# Editing an antibody Fv against AP-2 complex subunit sigma

The target was AP-2 complex subunit sigma from Schizosaccharomyces pombe.

Target sequence: MIQFILIQNRHGKNRLSKYYVPFDDDEKVRLKARIHQLISQRNQKFQANFLEWENSKLVYRRYAGLYFCFCVDSTDNDLAILEMIHFFVEILDSFFGNVCELDLIFNFYKVSAILDEIILGGEIGESNKKSVLERIEALEKLE

Starting Fv, numbered sequentially along each chain: VH: QVQLVQSGAEVKKPGASVKVSCKAFGYDFEFHHIHWVRQAPGQGLEWVGWILPFNGKTNYAQKFQGRVTMTRDTSISTAYMELSRLRSDDTAVYYCARRIPLEPGFAIWGQGTMVTVSS VL: DIQMTQSPSSVSASVGDRVTIACRASESIYDLLNWYQQRPGKAPQLLIYAADFLASGVPSRFSGSGSGTDFTLTINSLQPEDFATYYCQQSRSNPLTFGGGTKLEIK

Backbone model:
């Protein structure tokens, strides 16, 4: 089960937060700051990273100046989580055409909606790119 | 392993059309935009447009609107650029290119296709 | 359309020199500026993306800087293989546009 998802830039600025288990506001501030601290101390040469996070795991992947951080149960498959991060990034790129940090800033509701098409209640709900993109295109037409 | 391989050189007369192909290897072709960029001999780079193979959506530079058509065949992972009503100033190397997601530059380029328009 | 202006149009330099190339956008493109190297008869190769990130396999003697409208590519300690043409390119908006190029020649 995914407990939360964060997207942060290299300066620790939050671009997306999604919580599937309850955290109060003070906890959210602390975990964002702590995650940035842990990631910023690591060597940039690491391509995929796994960290112990209390009784859970932090699985993260860097794309350009953005860190996609998924906190998951210790029993989750790390490689499956990394594949899901990459899947989400590919969906974003297909949808925005040239996805960048600015899209996350100016269109954060759409980015969050795209994530909701992939993950439901902390579990993978859809793993087919075509199905996700078709649903997102249908939702765009309703606006 | 990711690779874009283009069709061979073409020689055309003014007023004809040309169709250049770009075959993709090593990635999920439908879900990444293919861009086309051209370069006249001794000149700089000029963006022609892009296609998203998943749905066939395109975006063309205004200069080429009405003369360029980009298509794809997802069953053979191939994108096409057709340029009609050719003029001598369409003589150029035509490249296909793509990005790695969240990396805004063109990380992957085809080898280029020389199109020569002469009478 | 966003106009990209590169300067200088050509540079003569020696192996071991430090070279800087400037690129200016007609409006803010944030950090969405890429740099390419093109050797004669070859496709362009991505050097720098998003102003200051090195592309895979690019030597650390290359660096990029800038944001908004003004950007710089720097090559420290030139090597013989660095004599090529360099292009900047904005990816903020369609149509995507390139600078006019900077030819780096051996002195």
């Amino acid at each position: 089960m995914i407990q939360f998802i964060l997207i942060q830039n290299r300066h620790g600025k939050n671009r997306l937060s999604k919580y599937y288990v309850p955290f109060d506001d003070d906890e959210k501030v602390r975990l964002k700051a702590r995650i940035h601290q842990l990631i910023s101390q690591r060597n940039q040469k690491f391509q995929a990273n796994f960290l112990e996070w209390e009784n859970s795991k932090l699985v993260y992947r860097r794309y350009a100046g953005l860190y996609f951080c998924f906190c998951v149960d210790s029993t989750d498959n790390d490689l499956a989580i990394l594949e899901m991060i990459h899947f989400f990034v590919e969906i974003l790129d297909s949808f925005f055409g040239n996805v960048c940090e600015l899209d996350l800033i100016f269109n954060f509701y759409k980015v969050s909606a795209i994530l909701d098409e992939i993950i439901l209640g902390g579990e993978i709900g859809e793993s087919n790119k075509k199905s996700v993109l078709e649903r997102i295109e249908a939702l765009e037409k309703l606006e | 392993q990711v690779q874009l391989v283009q069709s061979g050189a073409e020689v055309k007369k003014p007023g004809a059309s040309v169709k250049v192909s770009c075959k993709a290897f090593g990635y999920d072709f439908e879900f990444h935009h293919i861009h086309w960029v051209r370069q006249a001999p001794g000149q700089g780079l000029e963006w022609v447009g892009w296609i998203l193979p998943f749905n066939g959506k395109t975006n063309y530079a205004q200069k080429f609107q009405g003369r360029v058509t980009m298509t794809r065949d997802t069953s053979i992972s191939t994108a096409y650029m057709e340029l009609s009503r050719l003029r001598s100033d369409d003589t150029a190397v035509y490249y296909c290119a793509r990005r790695i997601p969240l990396e805004p530059g063109f990380a992957i380029w085809g080898q280029g296709t020389m199109v020569t328009v002469s009478s | 359309d966003i106009q990209m202006t590169q300067s200088p149009s050509s540079v003569s330099a020696s192996v071991g020199d430090r070279v800087t190339i400037a690129c200016r956008a007609s409006e803010s493109i944030y950090d969405l500026l890429n740099w390419y190297q093109q050797r004669p008869g070859k496709a362009p190769q991505l050097l720098i993306y998003a102003a200051d990130f090195l592309a895979s396999g690019v030597p650390s003697r290359f660096s990029g800087s800038g944001s908004g409208t003004d950007f710089t590519l720097t090559i420290n300690s030139l090597q013989p293989e660095d004599f090529a043409t360099y292009y900047c390119q904005q990816s903020r908006s369609n149509p995507l546009t390139f600078g006019g190029g900077t030819k780096l020649e051996i002195k």

All structures and binding effects here are model predictions, and experiments might show something different.

## The CDR2 loops and light-chain CDR1

The first variant was heavy-chain L52Y + light-chain F53N. Leu52 had grazed target Ser94, while Phe53 lay against target Arg10, Ala64 and Gly65. Predicted binding was reduced. Tyr52 hydrogen-bonded to Ser94, and Asn53 to target Arg10 and Arg62, but these bonds may not have repaid the loss of the Phe53 packing and of hydrogen bonds elsewhere.

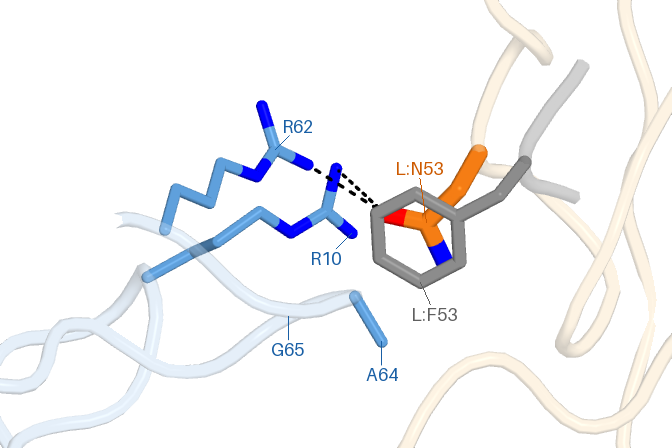
Light-chain F53N, with the old side chain gray, the new one orange, and target Arg10, Arg62, Ala64 and Gly65 blue. Here and below, any dashes link polar atoms that lie close in one sampled model; the text follows the consensus of the predictions, so the two can differ.

Next came heavy-chain L52Y + heavy-chain P101L + light-chain D31Y. Leu52 skimmed target Ser94, Pro101 rested on target Asp93, and Asp31 had no steady partner. Computed binding went down. All three new side chains made contacts, with Tyr31 reaching target Glu101 and Leu102. However, heavy-chain Phe31 lost its backbone bond to Ser94 and heavy-chain His32 left target Glu90, so the added bulk may have displaced its neighbours.

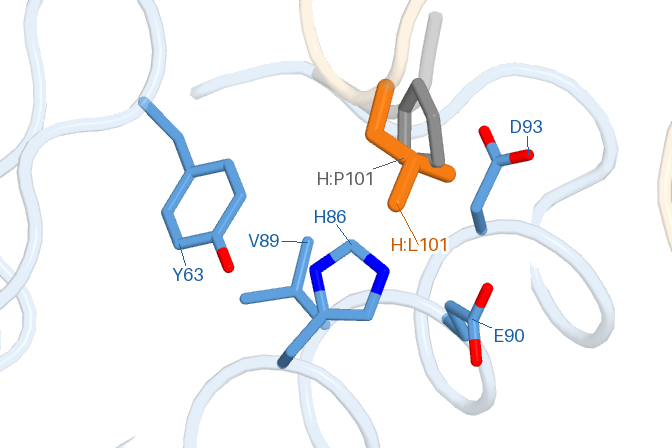
Heavy-chain P101L beside target Tyr63, Val89, Glu90 and Asp93.

Heavy-chain L52N + light-chain D31Y again replaced the leucine near target Ser94 and the unengaged aspartate. Predicted binding was slightly stronger, and this variant became the parent. Asn52 hardly reached Ser94, while Tyr31 hydrogen-bonded to target Glu101. A tyrosine hydroxyl plausibly suited that carboxylate better than another acid did, although neither edit was tested alone.

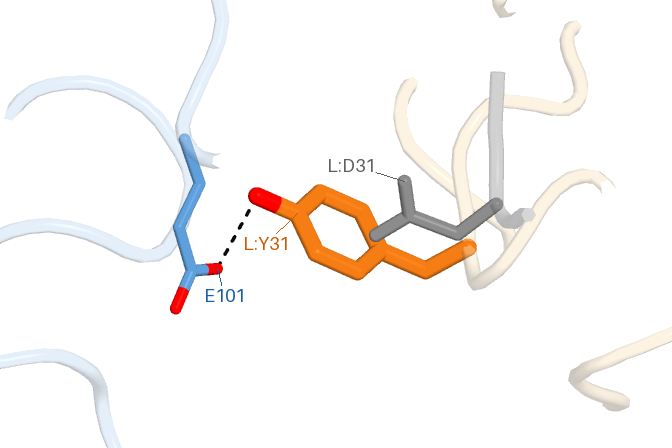
Light-chain D31Y beside target Glu101.

## Heavy-chain CDR1 and CDR3 against the target helices

In heavy-chain E30W + F31Q, the outgoing Glu30 had formed a salt bridge with target Lys130, and Phe31 had covered target Ser94, Lys129, Lys130 and Leu133. Predicted binding was weaker. Trp30 took over much of that packing, and Gln31 hydrogen-bonded to Lys129 and, through its backbone, to Ser94. Losing the salt bridge, the ring at position 31, or both probably outweighed these gains.

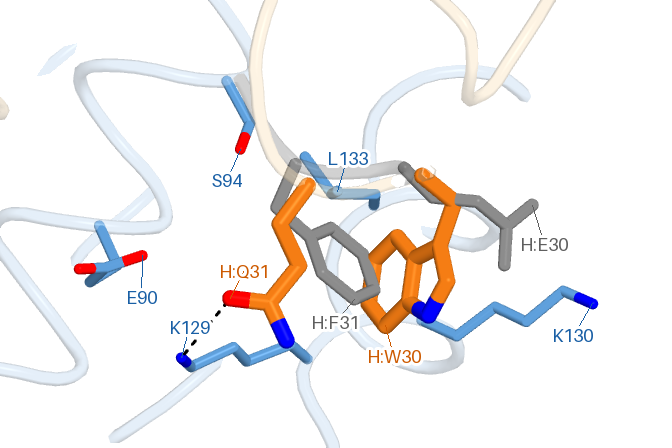
Heavy-chain E30W + F31Q near target Ser94, Lys129, Lys130 and Leu133.

Heavy-chain P101L + light-chain L32V altered the proline now touching target Val89 and Asp93, and the leucine lying on target Cys100 and Leu102. Computed binding fell. Leu101 added target Tyr63 and Glu90, whereas the shorter Val32 lost Cys100. Proline restricts the backbone, and its effect on loop shape may have been worth more than leucine's reach.

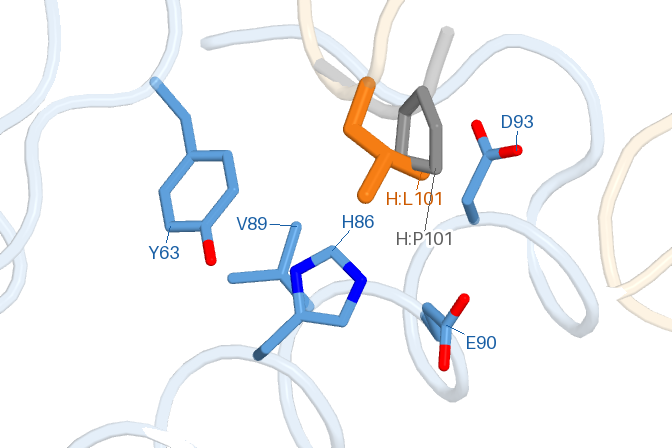
Heavy-chain P101L among target Tyr63, His86, Val89, Glu90 and Asp93.

Heavy-chain F31Y + P101L paired the same proline edit with a hydroxyl on the ring facing target Ser94, Lys129, Lys130 and Leu133. This reduced predicted binding. Tyr31 kept only Lys129 and Leu133. Leu101 spread out as before, but heavy-chain Arg99 lost its links to target Asp93 and Val99, suggesting a rearranged CDR3.

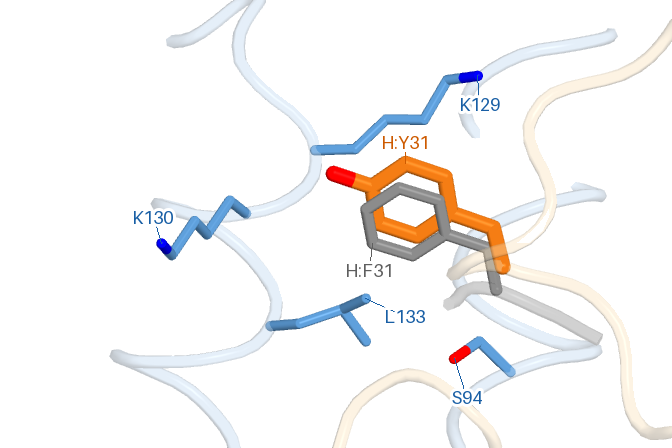
Heavy-chain F31Y beside target Ser94, Lys129, Lys130 and Leu133.

Heavy-chain N52Y + P101N replaced the asparagine at the edge of target Ser94 and the proline on target Val89 and Asp93. Predicted binding was far weaker, and the Fv shifted on the target. Tyr52 bonded to Ser94, but Asn101 only brushed target Tyr63 and His86. A polar amide was probably a poor substitute for proline against Val89. Tyr52 may have contributed too, since every variant carrying it had fared worse than its parent.

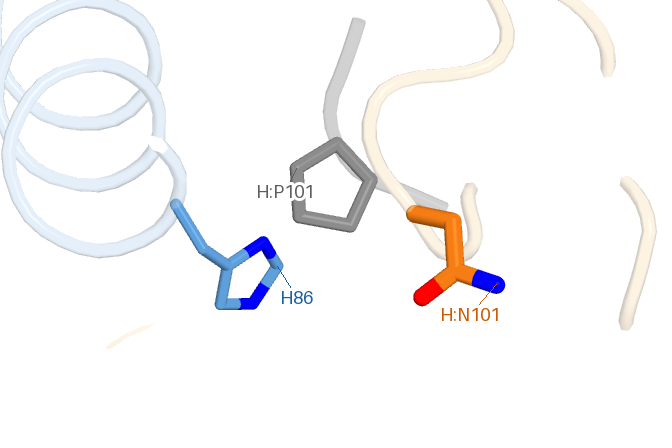
Heavy-chain P101N near target His86, with the parent laid onto the new pose.

Heavy-chain F31Y + heavy-chain P101L + light-chain L32V combined edits to the residues over target Leu133, Val89 and Cys100, respectively. Predicted binding was essentially unchanged, so the parent stayed. Tyr31 bonded to the backbone of target Lys130, Leu101 extended to target His86, and Val32 held Cys100. The trio fared better than either pair containing P101L, which suggested that the edits depended on one another.

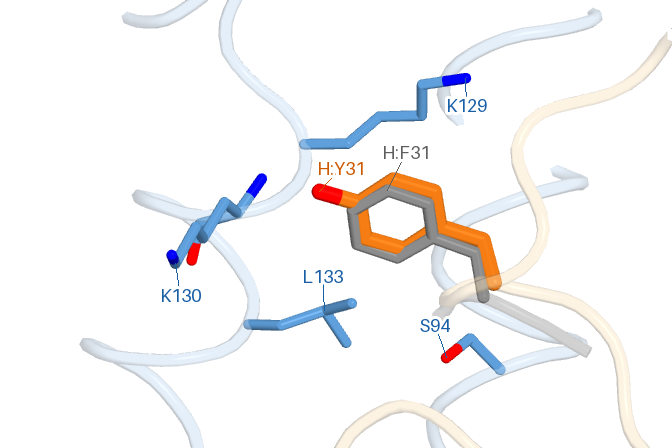
Heavy-chain F31Y with target Ser94, Lys129, Lys130 and Leu133.

Heavy-chain F31Y + heavy-chain P101L + light-chain A55E changed the same ring and proline, along with an alanine that had no stable target contact. Computed binding stayed about level, and the edits were not kept. Tyr31 again bonded to the target Lys130 backbone, perhaps offsetting a cost of Leu101. Glu55 found no partner, so the contacts did not explain its role.

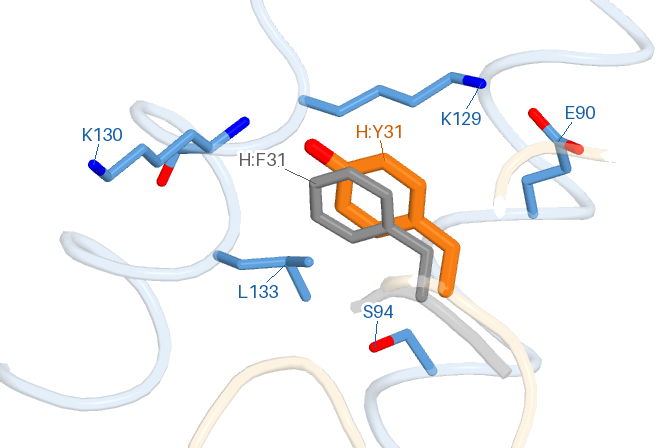
Heavy-chain F31Y near target Glu90, Ser94, Lys129, Lys130 and Leu133.

## Around the target's Asn98 loop and basic side chains

Heavy-chain H32D + R99P replaced two well-connected residues. His32 had hydrogen-bonded to target Glu90, while Arg99 formed a salt bridge with target Asp93 and bonded to target Asn98 and the Val99 backbone. Predicted binding barely moved, and the parent was retained. Asp32 sat near the like-charged Asp93, and Pro99 merely rested on Asn98. A new backbone bond between heavy-chain Leu102 and target Val99 may have compensated, or the lost polar bonds may have offered little over bonds to water.

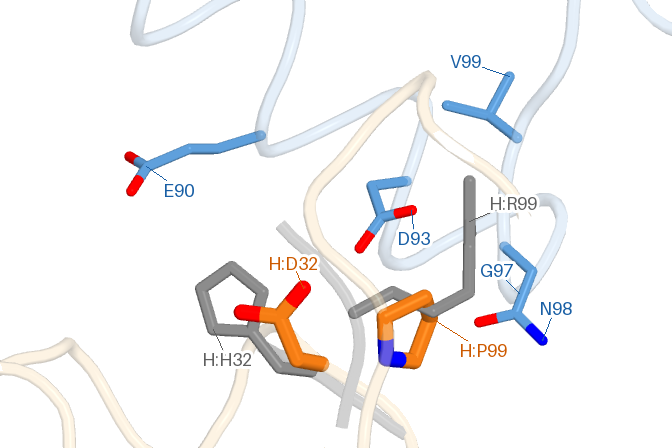
Heavy-chain H32D + R99P beside target Glu90, Asp93, Asn98 and Val99.

In heavy-chain F31Y + light-chain L32V + light-chain N94L, the old Phe31 had touched target Ser94, Lys129, Lys130 and Leu133, and Leu32 had touched target Cys100 and Leu102. Asn94 had no lasting contact. Computed binding went up, making this the new parent. Tyr31 and Val32 each touched less of the target, and Leu94 remained unengaged, so their own contacts did not explain the gain. It may have been indirect: heavy-chain Trp50 settled against target Gly97 and Asn98, and heavy-chain Asn52 bonded to the Ser94 backbone.

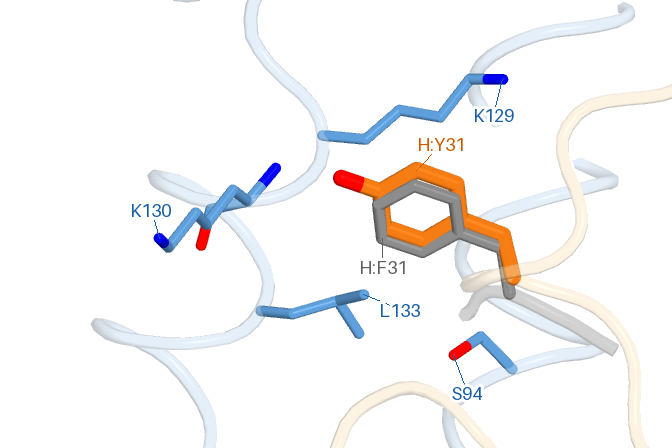
Heavy-chain F31Y and target Ser94, Lys129, Lys130 and Leu133.

Heavy-chain D28K + heavy-chain Y31Q + light-chain F53I followed. Asp28 had formed a salt bridge with target Lys129, Tyr31 lay on target Lys129 and Leu133, and Phe53 covered target Arg10, Ala64 and Gly65. Predicted binding was greatly reduced, and the Fv could not be placed reliably enough to read new contacts. Likely causes were repulsion between Lys28 and Lys129 and the removal of two aromatic surfaces, though their shares could not be separated.

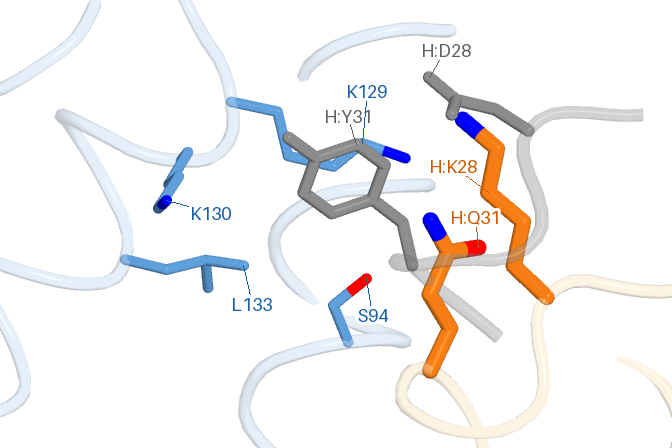
Heavy-chain D28K + Y31Q with target Ser94, Lys129, Lys130 and Leu133.

Heavy-chain N52L + R99F exchanged the asparagine bonded to the target Ser94 backbone and the arginine engaging target Asp93, Gly97, Asn98 and Val99. Computed binding held about steady, leaving the parent in place. Leu52 scarcely met Ser94, and Phe99 leaned on Asn98. New hydrogen bonds, including heavy-chain His35 to Asn98 and heavy-chain Leu102 to the Val99 backbone, probably made up for those lost.

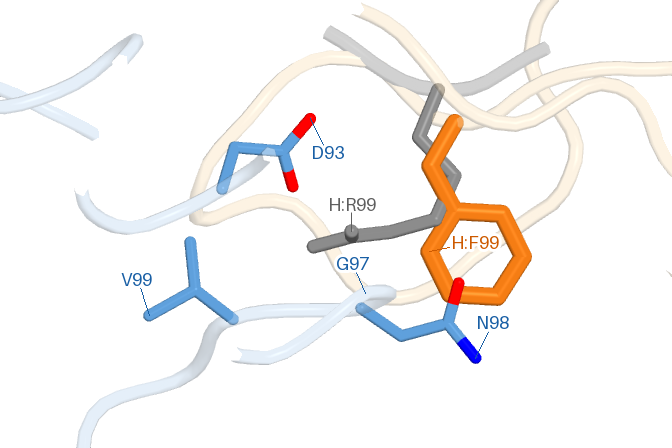
Heavy-chain R99F beside target Asp93, Gly97, Asn98 and Val99.

Heavy-chain R99F + light-chain F53Y changed that same arginine and the ring on target Arg10, Ala64 and Gly65. Predicted binding was slightly improved, and both edits were kept. Phe99 again lay against target Asn98, which bonded to heavy-chain His35. Tyr53 stayed on Arg10 and Gly65 and added a hydrogen bond to Arg10. Unlike the earlier asparagine, it offered both a ring and a polar group, a plausible advantage that no variant isolated.

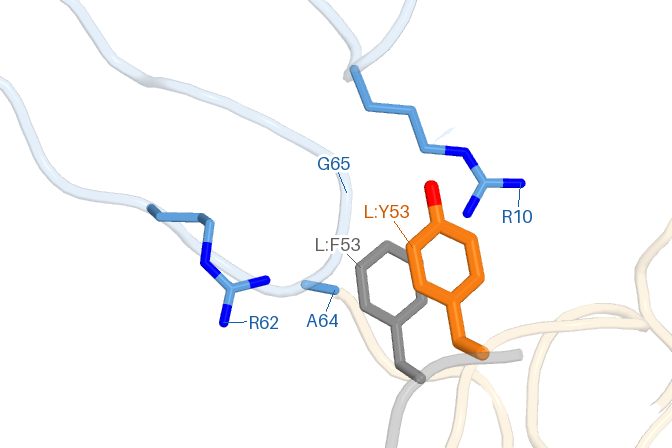
Light-chain F53Y beside target Arg10, Arg62, Ala64 and Gly65.

## The whole interface

That variant was the best overall, with far stronger predicted binding than the starting Fv and a confidently modelled interface. It carried heavy-chain F31Y + L52N + R99F and light-chain D31Y + L32V + F53Y + N94L.

Final Fv: VH: QVQLVQSGAEVKKPGASVKVSCKAFGYDFEYHHIHWVRQAPGQGLEWVGWINPFNGKTNYAQKFQGRVTMTRDTSISTAYMELSRLRSDDTAVYYCARFIPLEPGFAIWGQGTMVTVSS VL: DIQMTQSPSSVSASVGDRVTIACRASESIYYVLNWYQQRPGKAPQLLIYAADYLASGVPSRFSGSGSGTDFTLTINSLQPEDFATYYCQQSRSLPLTFGGGTKLEIK

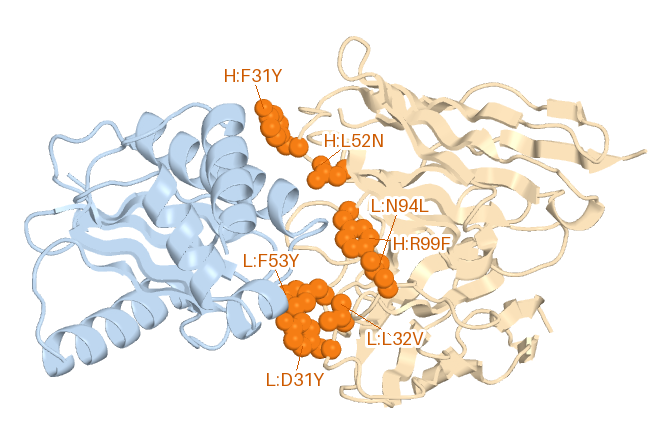
The final complex, with the target pale blue, the binder pale orange, and side chains that differ from the start as orange spheres.

The predictions favored a hydrophobic centre in heavy-chain CDR3. Its Leu102, never edited, sat among target Tyr63, Leu66, Phe68, Val89, Val99 and Cys100, and the adjacent position 101 was best left as proline. Heavy-chain position 99 needed no charge, since both proline and phenylalanine were tolerated against target Asn98.

Around that centre, the predictions favored aromatic rings: at heavy-chain 31 against target Lys129 and Leu133, and tyrosines at light-chain 31 and 53 to bond with target Glu101 and Arg10. The best design also kept two acids, heavy-chain Asp28 and light-chain Asp52, paired with target Lys129 and Arg10.

On the heavy chain, the predictions argued against Tyr52, Gln31, Lys28 and replacing Pro101, and on the light chain against removing the ring at position 53. Because every variant combined edits, these preferences remain inferences. Extra contacts at an edited position often came with weaker predicted binding, so an edit is best judged by what happens across the whole interface.